# Mutating a minibinder against a DUF2383 protein

The starting design is a 72-residue minibinder with two main helices, and its target is a DUF2383 domain-containing protein from Xanthomadonales. How the two sit together is uncertain: the prediction cannot place the binder reliably, so there are no trustworthy contacts to begin from. All structures and binding outcomes here are computed, reflecting the predicted quality of the interface with no experiment behind them.

Target sequence: MSAFDDAQLLIRMLREGREYYAFACDEIRDPEIASVFALAVRSRRDLLDDLVATRLLFQTSPAHAVRSLAPNLGYEELRHQFDPRHPQVQAVALHERERRVIGLMHDLFENEAEGDHSPRLRAAIKKHYAHFVEVEDCLGRWTSQQHMVV

Starting binder sequence: MTEEERELEFLKNWLLALVKLLRAERRKSGGSGDGKLSRRQDKFLREAAEDMFTDYDFPPPDEDFFKYLLSQ

Predicted structure:
Amino acid sequence: MSAFDDAQLLIRMLREGREYYAFACDEIRDPEIASVFALAVRSRRDLLDDLVATRLLFQTSPAHAVRSLAPNLGYEELRHQFDPRHPQVQAVALHERERRVIGLMHDLFENEAEGDHSPRLRAAIKKHYAHFVEVEDCLGRWTSQQHMVV
Amino acid sequence: MTEEERELEFLKNWLLALVKLLRAERRKSGGSGDGKLSRRQDKFLREAAEDMFTDYDFPPPDEDFFKYLLSQ
């Protein structure tokens, strides 16, 4: 998969994830979890703005753009299945998607170090990376806390 | 032709090519034969168009622009 395909997939994951987290943030009753979801929304918005500013879309063809649409990212399913009484049921799935987003960011950062667009793309990724790690860590802890009987 | 006109022509042609490819993907997936995009494809088209117009410092595309794209 080319670096442009990875960038398009990242942009799509950020958009679909932002929509999910914005929806779920309004439904979450636990203020600590809602704060994590709000961070997920803001970090995705801010990274998307920076990625668009790198003009990555000039570097891709319509055929490459369509390839990024093919994967089912699972966020719509998570939204349809959302239960505000038991939001922790989704913690594992959200953690897995967060790890995938971070993996794409890492792959783009490492691979783009050798490309002619590297400085702007790498700067955008580096600027926001810690916020995505924070969300991933919080989701990971959330998945680990599910063994208590309610 | 001005540079602005050349850029708009590029954006238009890029997005027309995208619509053609999305329609082809829809037909392969067993969708309707009327050339309508799925809800997901329509959202993708609109987001791509908005991004490209922003990159060229144009105002966002309006509904007449999308009606034109989808009429082709």
């Amino acid at each position: 998969m080319s670096a442009f395909d990875d960038a398009q997939l990242l942009i799509r994951m950020l958009r679909e994830g932002r929509e999910y987290y914005a929806f779920a943030c309004d439904e979450i009753r636990d203020p600590e979890i809602a704060s994590v979801f709000a961070l997920a929304v803001r970090s995705r918005r801010d990274l998307l703005d920076d990625l668009v500013a790198t003009r990555l879309l000039f570097q891709t063809s319509p055929a490459h753009a369509v390839r990024s649409l093919a994967p089912n990212l699972g966020y719509e399913e998570l939204r349809h299945q959302f239960d505000p009484r038991h939001p922790q049921v989704q913690a594992v799935a959200l953690h897995e998607r967060e790890r995938r987003v971070i993996g794409l960011m890492h792959d783009l950062f490492e691979n783009e170090a050798e490309g002619d667009h590297s400085p702007r793309l790498r700067a955008a990724i580096k600027k926001h990376y810690a916020h995505f790690v924070e969300v991933e860590d919080c989701l990971g802890r959330w998945t680990s806390q599910q063994h208590m009987v309610v | 032709m001005t540079e602005e006109e050349r850029e708009l022509e590029f954006l238009k042609n890029w997005l027309l090519a995208l619509v053609k490819l999305l329609r082809a993907e829809r037909r392969k997936s067993g969708g309707s034969g009327d050339g309508k995009l799925s809800r997901r494809q329509d959202k993708f088209l609109r987001e791509a168009a908005e991004d490209m117009f922003t990159d060229y410092d144009f105002p966002p595309p309006d509904e007449d622009f999308f009606k034109y794209l989808l009429s082709q």

Each design mutates the best binder so far, called the reference, and is compared with it. The starting design is the first reference.

1. W14M replaces a large aromatic residue in helix 1 with flexible methionine, while E47W swaps an acid in helix 2 for tryptophan. Neither original residue has contacts that can be assigned. The pair is expected to reduce affinity. The binder's placement stays uncertain, so the structure offers no explanation.

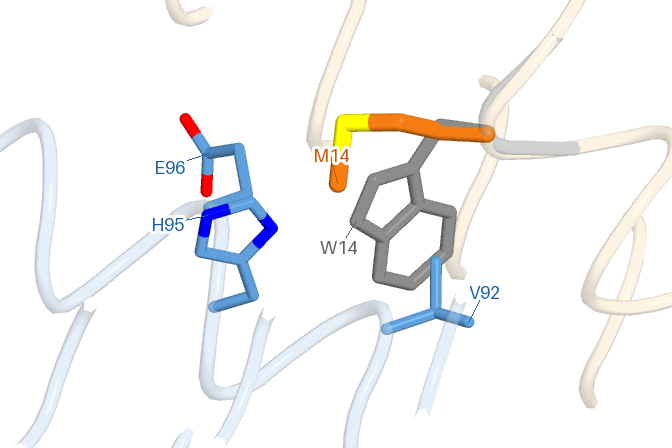
W14M near target Val92, His95 and Glu96, with the old binder laid onto the new pose; close-ups show the old side chain in gray, the new one in orange and target residues in blue. The close-ups each come from a single predicted structure, whose polar contacts are dashed; the text counts only contacts that most of the models share.

2. R39H, R40H, K43R and D51S alter four charged residues in helix 2, none with a known partner. Together they are predicted to reduce affinity. The new design has no dependable pose either. Losing charged side chains may matter, but no single mutation can be blamed.

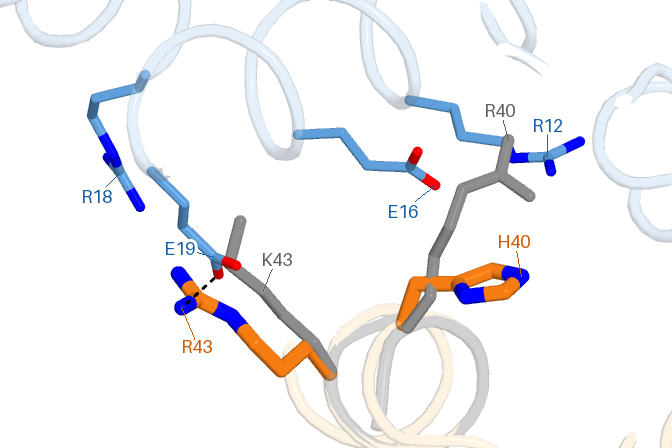
R40H and K43R with target Arg12, Glu16, Arg18 and Glu19, the old binder laid onto the new pose.

3. Y56F removes the hydroxyl from Tyr56 in helix 2, whose contacts are undefined. Expected affinity stays about the same, and the reference is kept. The pose is still unresolved, though the result suggests that the hydroxyl matters little at this stage.

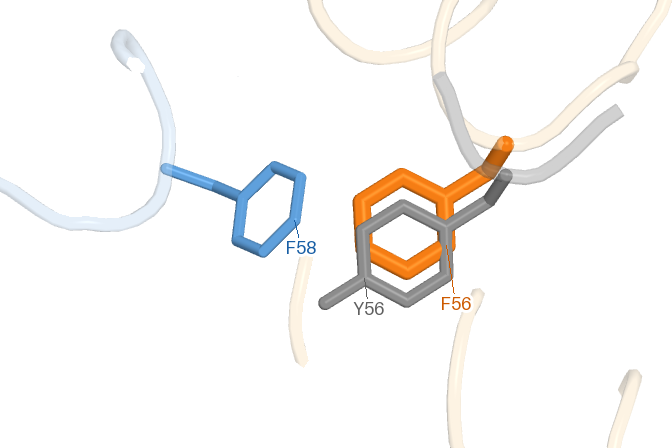
Y56F beside target Phe58.

4. W14V puts a small, branched side chain in place of Trp14 in helix 1, which has no assigned partner. This is expected to reduce affinity. No reliable contacts emerge, but the mutation stands alone, so tryptophan's broad ring may be useful here. Valine is also less suited to helices.

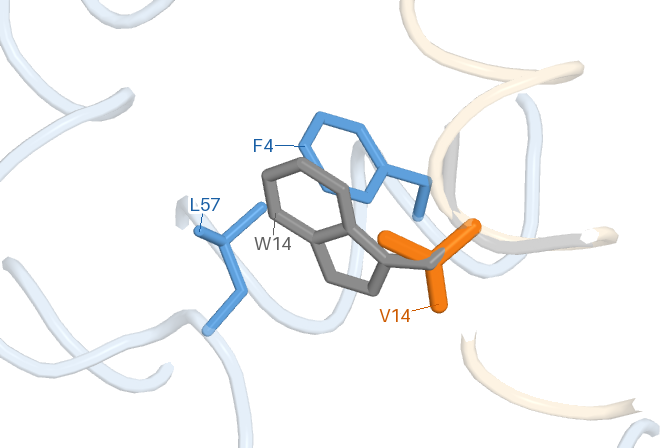
W14V near target Phe4 and Leu57, the old binder laid onto the new pose.

5. L18R adds a charge to helix 1, while R39D, R40L and Y56Q remove two positive charges and an aromatic ring from helix 2. What the old residues touch is unknown. The prediction is reduced affinity. With the binder still unplaced, contacts cannot say why.

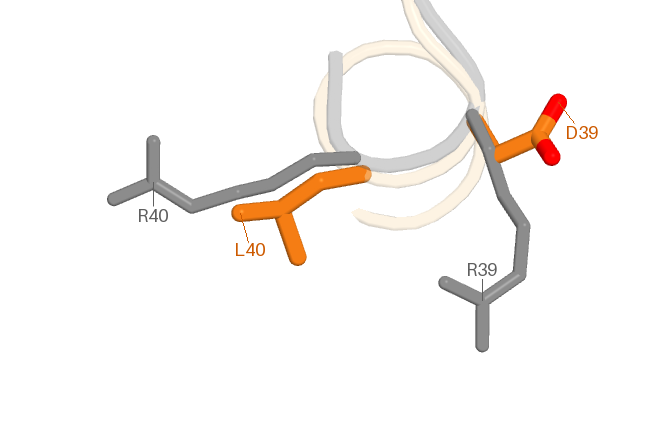
R40L and R39D, the old binder laid onto the new pose, with no target residue close enough to draw.

6. L21I moves the branch point of a hydrophobic side chain in helix 1, again one without established contacts. Predicted affinity is essentially unchanged, and the starting design remains the reference. The pose is too uncertain to show how either shape fits.

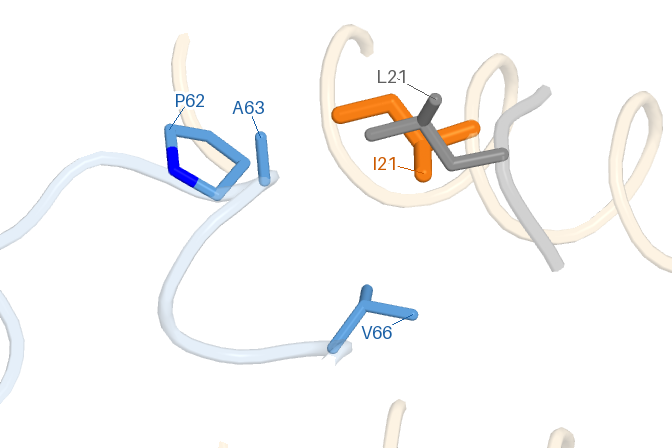
L21I with target Pro62, Ala63 and Val66.

7. D55S exchanges Asp55 in helix 2, whose partners are unknown, for small, neutral serine. It is expected to enhance affinity greatly, and this design becomes the reference. The binder now has a well-defined pose. Ser55 hydrogen-bonds to the backbone of target Val52, rests against target Arg55 and makes a backbone hydrogen bond to that arginine. A likely reason is that serine can donate a hydrogen bond at close range, where aspartate would bring a charge that is costly to bury.

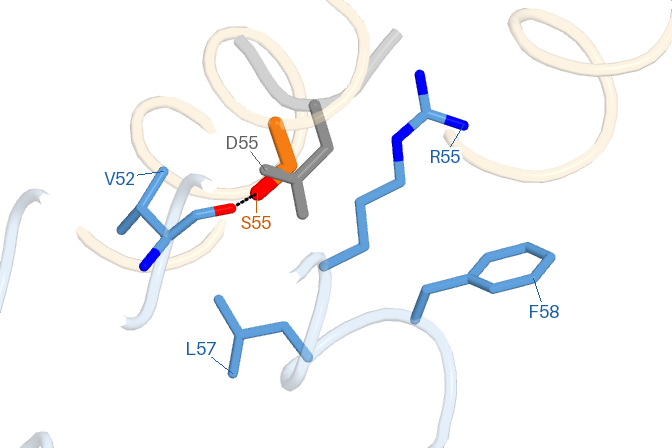
D55S among target Val52, Arg55, Leu57 and Phe58.

8. T54K changes the neighboring Thr54, which lies against target Val52. The mutation is predicted to enhance affinity and is carried forward. Lys54 keeps that contact and adds a salt bridge to target Asp49. Lysine probably suits the spot because its hydrocarbon stem can cover the valine while its charged tip reaches the acid.

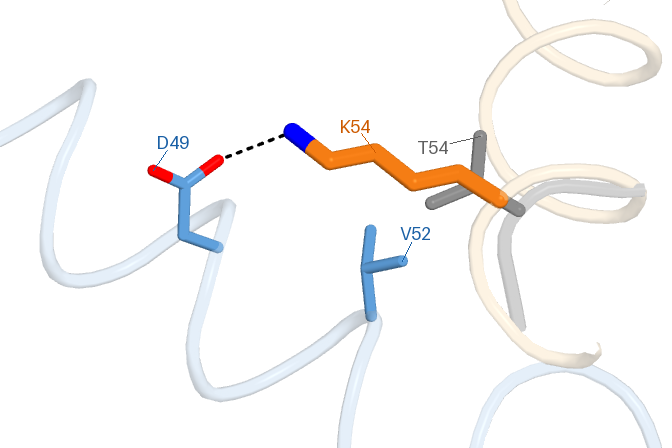
T54K with target Asp49 and Val52.

9. W14I and F44R replace an aromatic residue on each helix. Trp14 hydrogen-bonds to the backbone of target Thr60 and leans on target Ser61 and Pro62, while Phe44 covers target Ala65 and Leu69. A large reduction in affinity is expected. The binder can no longer be placed reliably. Isoleucine lacks tryptophan's hydrogen-bond donor, and arginine brings charge to a nonpolar patch, so either mutation or both could be responsible.

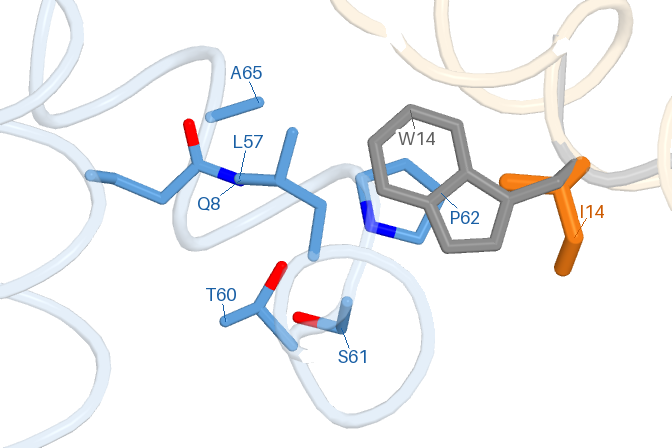
W14I with target Gln8, Leu57, Thr60, Ser61, Pro62 and Ala65, the variant laid onto the earlier design's pose.

10. S55I replaces Ser55, which touches target Val52 and Phe58 and hydrogen-bonds with target Val52 and Arg55. This is expected to reduce affinity sharply. Ile55 contacts all three residues but makes neither hydrogen bond, and binder Tyr56 loses its contact with target Arg55. The site appears to favor a small polar group over added hydrophobic bulk.

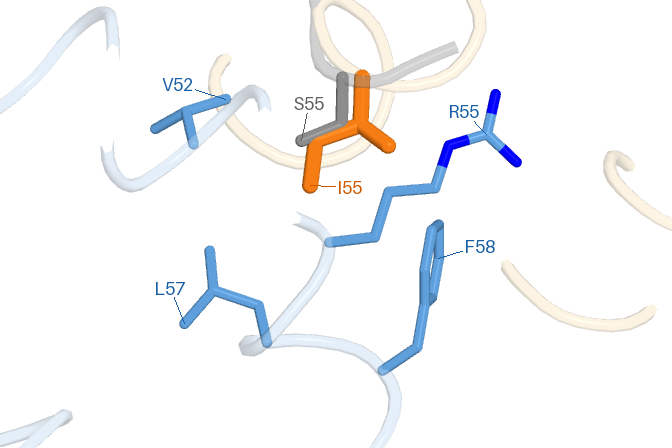
S55I among target Val52, Arg55, Leu57 and Phe58.

11. L11I, A17G, E47D and A48T span both helices. Leu11 touches target Phe58, and Ala17 touches target Pro62. Glu47 lies against target Arg15, near the like charge of target Glu19, and Ala48 just grazes that arginine. The set is expected to enhance affinity and becomes the reference. The contacts do not explain the gain: Ile11 has no consistent partner, Gly17 only brushes the proline, and Asp47 and Thr48 behave much like their predecessors.

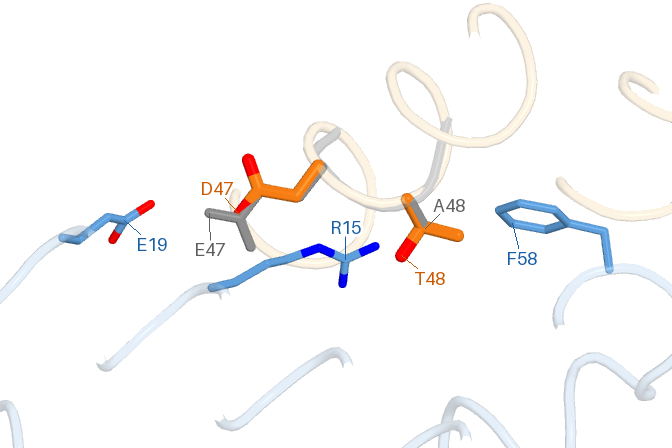
E47D and A48T with target Arg15, Glu19 and Phe58.

12. E25D, F44Y, T48V and K54Q come together. In the reference, Glu25 in helix 1 contacts target Val66, Phe44 covers target Ala65 and Leu69, Thr48 grazes target Arg15, and Lys54 meets target Asp49 and Val52. Predicted affinity falls steeply. Tyr44 adds a contact with target Arg12 and hydrogen bonds to target Ser68 and the Ala65 backbone. Target Phe58 gains contact with binder Trp14 and, faintly, binder Val48. However, Asp25 scarcely reaches its partner, and Gln54 trades the salt bridge for a hydrogen bond. That trade or the cost of burying tyrosine's hydroxyl may contribute, though neither is tested alone.

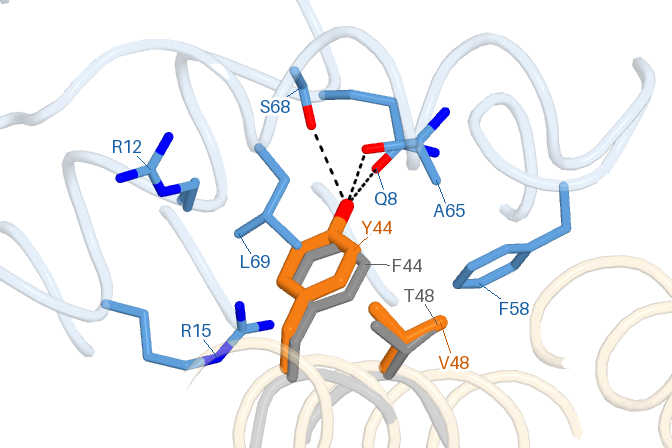
F44Y and T48V with target Gln8, Arg12, Arg15, Phe58, Ala65, Ser68 and Leu69.

13. E25Y, T48Q, M52I and S55T also touch both helices. Glu25 rests on target Val66, Thr48 skims target Arg15, Met52 contacts target Phe58, and Ser55 sits among target Val52, Arg55 and Phe58. The combination is expected to reduce affinity. Tyr25 finds no lasting contact, Gln48 hydrogen-bonds to target Gln8, and binder Ile52 and Trp14 both touch target Phe58. Thr55 hydrogen-bonds to the backbone of target Val52 and contacts target Arg55 and Phe58. Branching near the backbone at positions 52 and 55 might strain the helix, but the cause is not isolated.

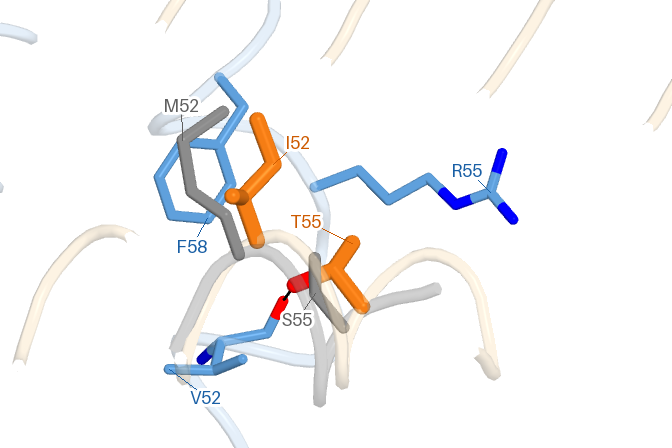
S55T and M52I with target Val52, Arg55 and Phe58.

14. G17E adds a side chain where Gly17 only brushes target Pro62, and D47E restores the original glutamate where Asp47 lies against target Arg15, near target Glu19. The pair is predicted to enhance affinity, and both mutations are kept. Glu17 now packs against the proline, while Glu47 has the same neighbors as before. Fuller packing may help, as may glutamate's greater preference for helices than either glycine or aspartate. The credit cannot be divided.

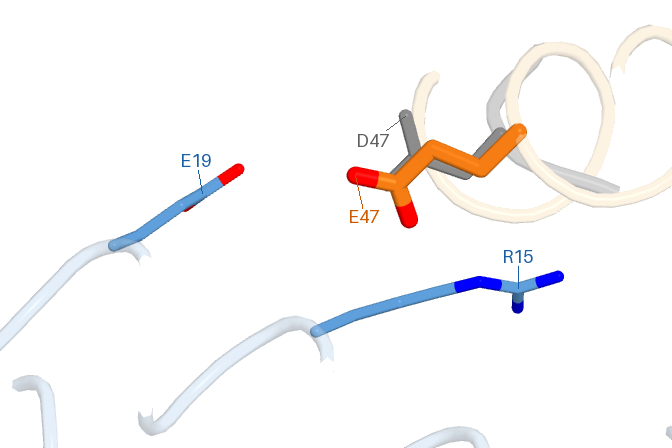
D47E beside target Arg15 and Glu19.

15. F10P puts proline into helix 1 in place of Phe10, which rests against target Phe58. Little change in affinity is expected, and the reference stands. Pro10 makes no consistent contact with the target. The lost packing may be dispensable because several other binder residues also surround that target ring.

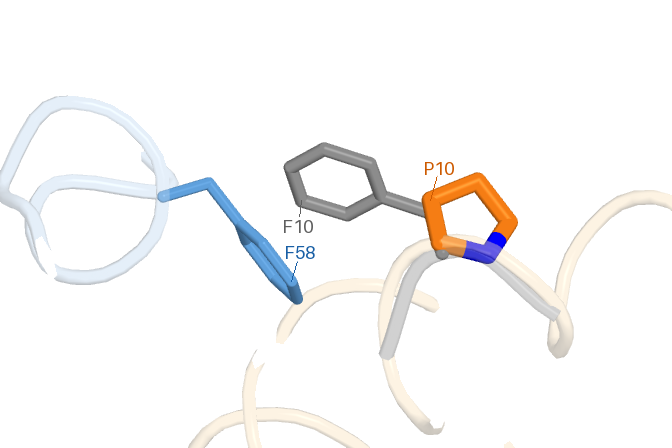
F10P beside target Phe58.

16. L21F enlarges Leu21, which nestles against target Pro62, Ala63 and Val66. The mutation is expected to reduce affinity greatly. Phe21 touches the same residues, but contacts vanish elsewhere: binder Ile11 leaves target Phe58, binder Met52 leaves target Leu57, and binder Lys54 leaves target Val52. The larger ring plausibly acts as a wedge, shifting distant parts of the interface apart.

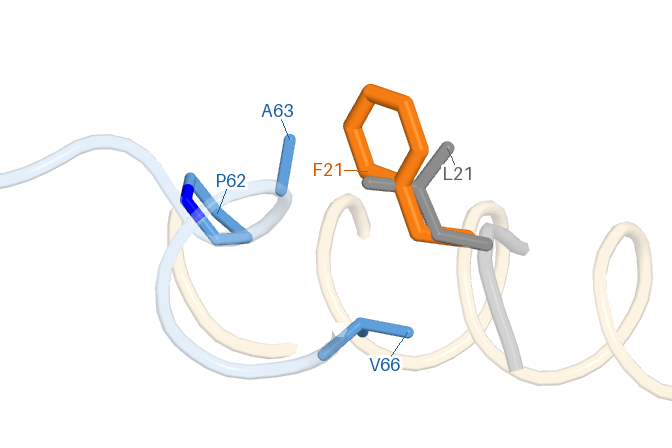
L21F with target Pro62, Ala63 and Val66.

17. K43H replaces Lys43 in helix 2, which forms a salt bridge with target Glu19. Predicted affinity holds about level, so lysine stays. His43 hydrogen-bonds to the same glutamate, while binder Ser55 loses its packing against target Arg55. A polar partner seems sufficient for this acid, even without a full positive charge.

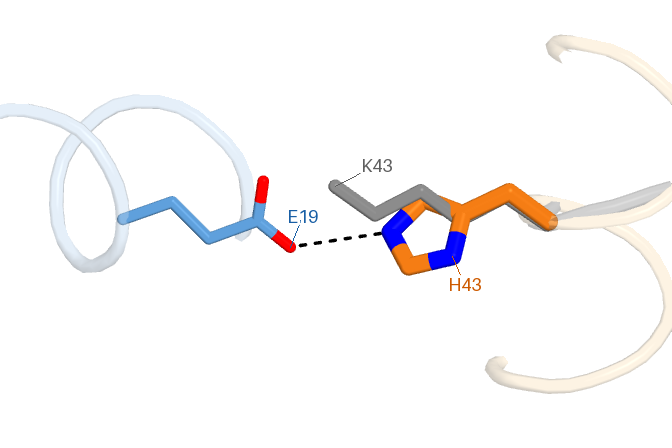
K43H beside target Glu19.

18. K54R swaps one basic residue for another where Lys54 pairs with target Asp49 and lies across target Val52. It is expected to leave affinity much as it is, and the reference is retained. Arg54 reproduces both interactions, suggesting that a positive charge on a long stem is what counts.

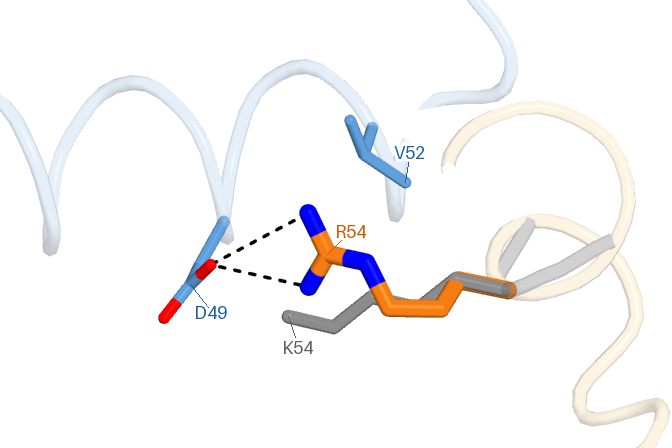
K54R with target Asp49 and Val52.

19. E25F puts an aromatic ring in place of Glu25, which touches target Val66. No appreciable change in affinity is predicted, and the mutation is not kept. Phe25 has no steady partner on the target, so the contact at this position probably contributes little.

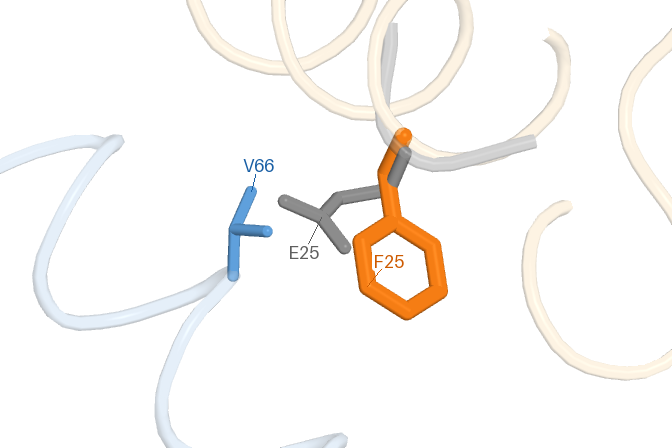
E25F near target Val66.

The best design overall is design 14, which has a confidently modelled interface and is expected to bind far more strongly than the start. It carries L11I, A17E, A48T, T54K and D55S, with position 47 back at its original glutamate.

Final binder sequence: MTEEERELEFIKNWLLELVKLLRAERRKSGGSGDGKLSRRQDKFLRETAEDMFKSYDFPPPDEDFFKYLLSQ

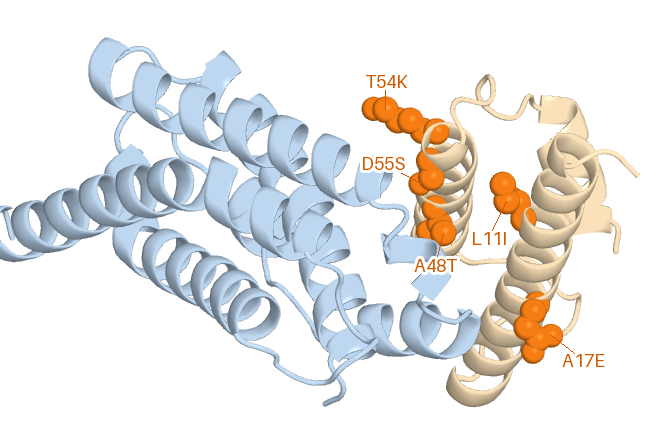
The whole final complex, with the target in pale blue, the binder in pale orange and side chains that differ from the start as orange spheres.

Against this target, the predictions most clearly favor a small, neutral hydrogen-bond donor at binder position 55, next to the backbone of target Val52. Serine fares far better there than aspartate or isoleucine. Position 54 favors a long, positive side chain, either lysine or arginine, to reach target Asp49. Nearby, binder Met52 and Tyr56 help enclose target Phe58, and binder Asp51 forms a salt bridge with target Arg15, although the value of these contacts is not isolated.

Along the target's stretch from Thr60 to Leu69, the predictions favor nonpolar side chains of matching size: tryptophan at binder position 14, which also hydrogen-bonds to the target backbone, leucine at 21 and, less certainly, phenylalanine at 44. Glutamates at binder positions 17 and 47 are favored as a pair, while positions 10, 25 and 43 each tolerate the single substitution tried.

The predictions argue against negative charge or bulk at position 55, a larger ring at 21 and small branched residues at 14. They also caution against choosing a side chain only because it adds contacts, since a design can gain hydrogen bonds and still lose predicted affinity.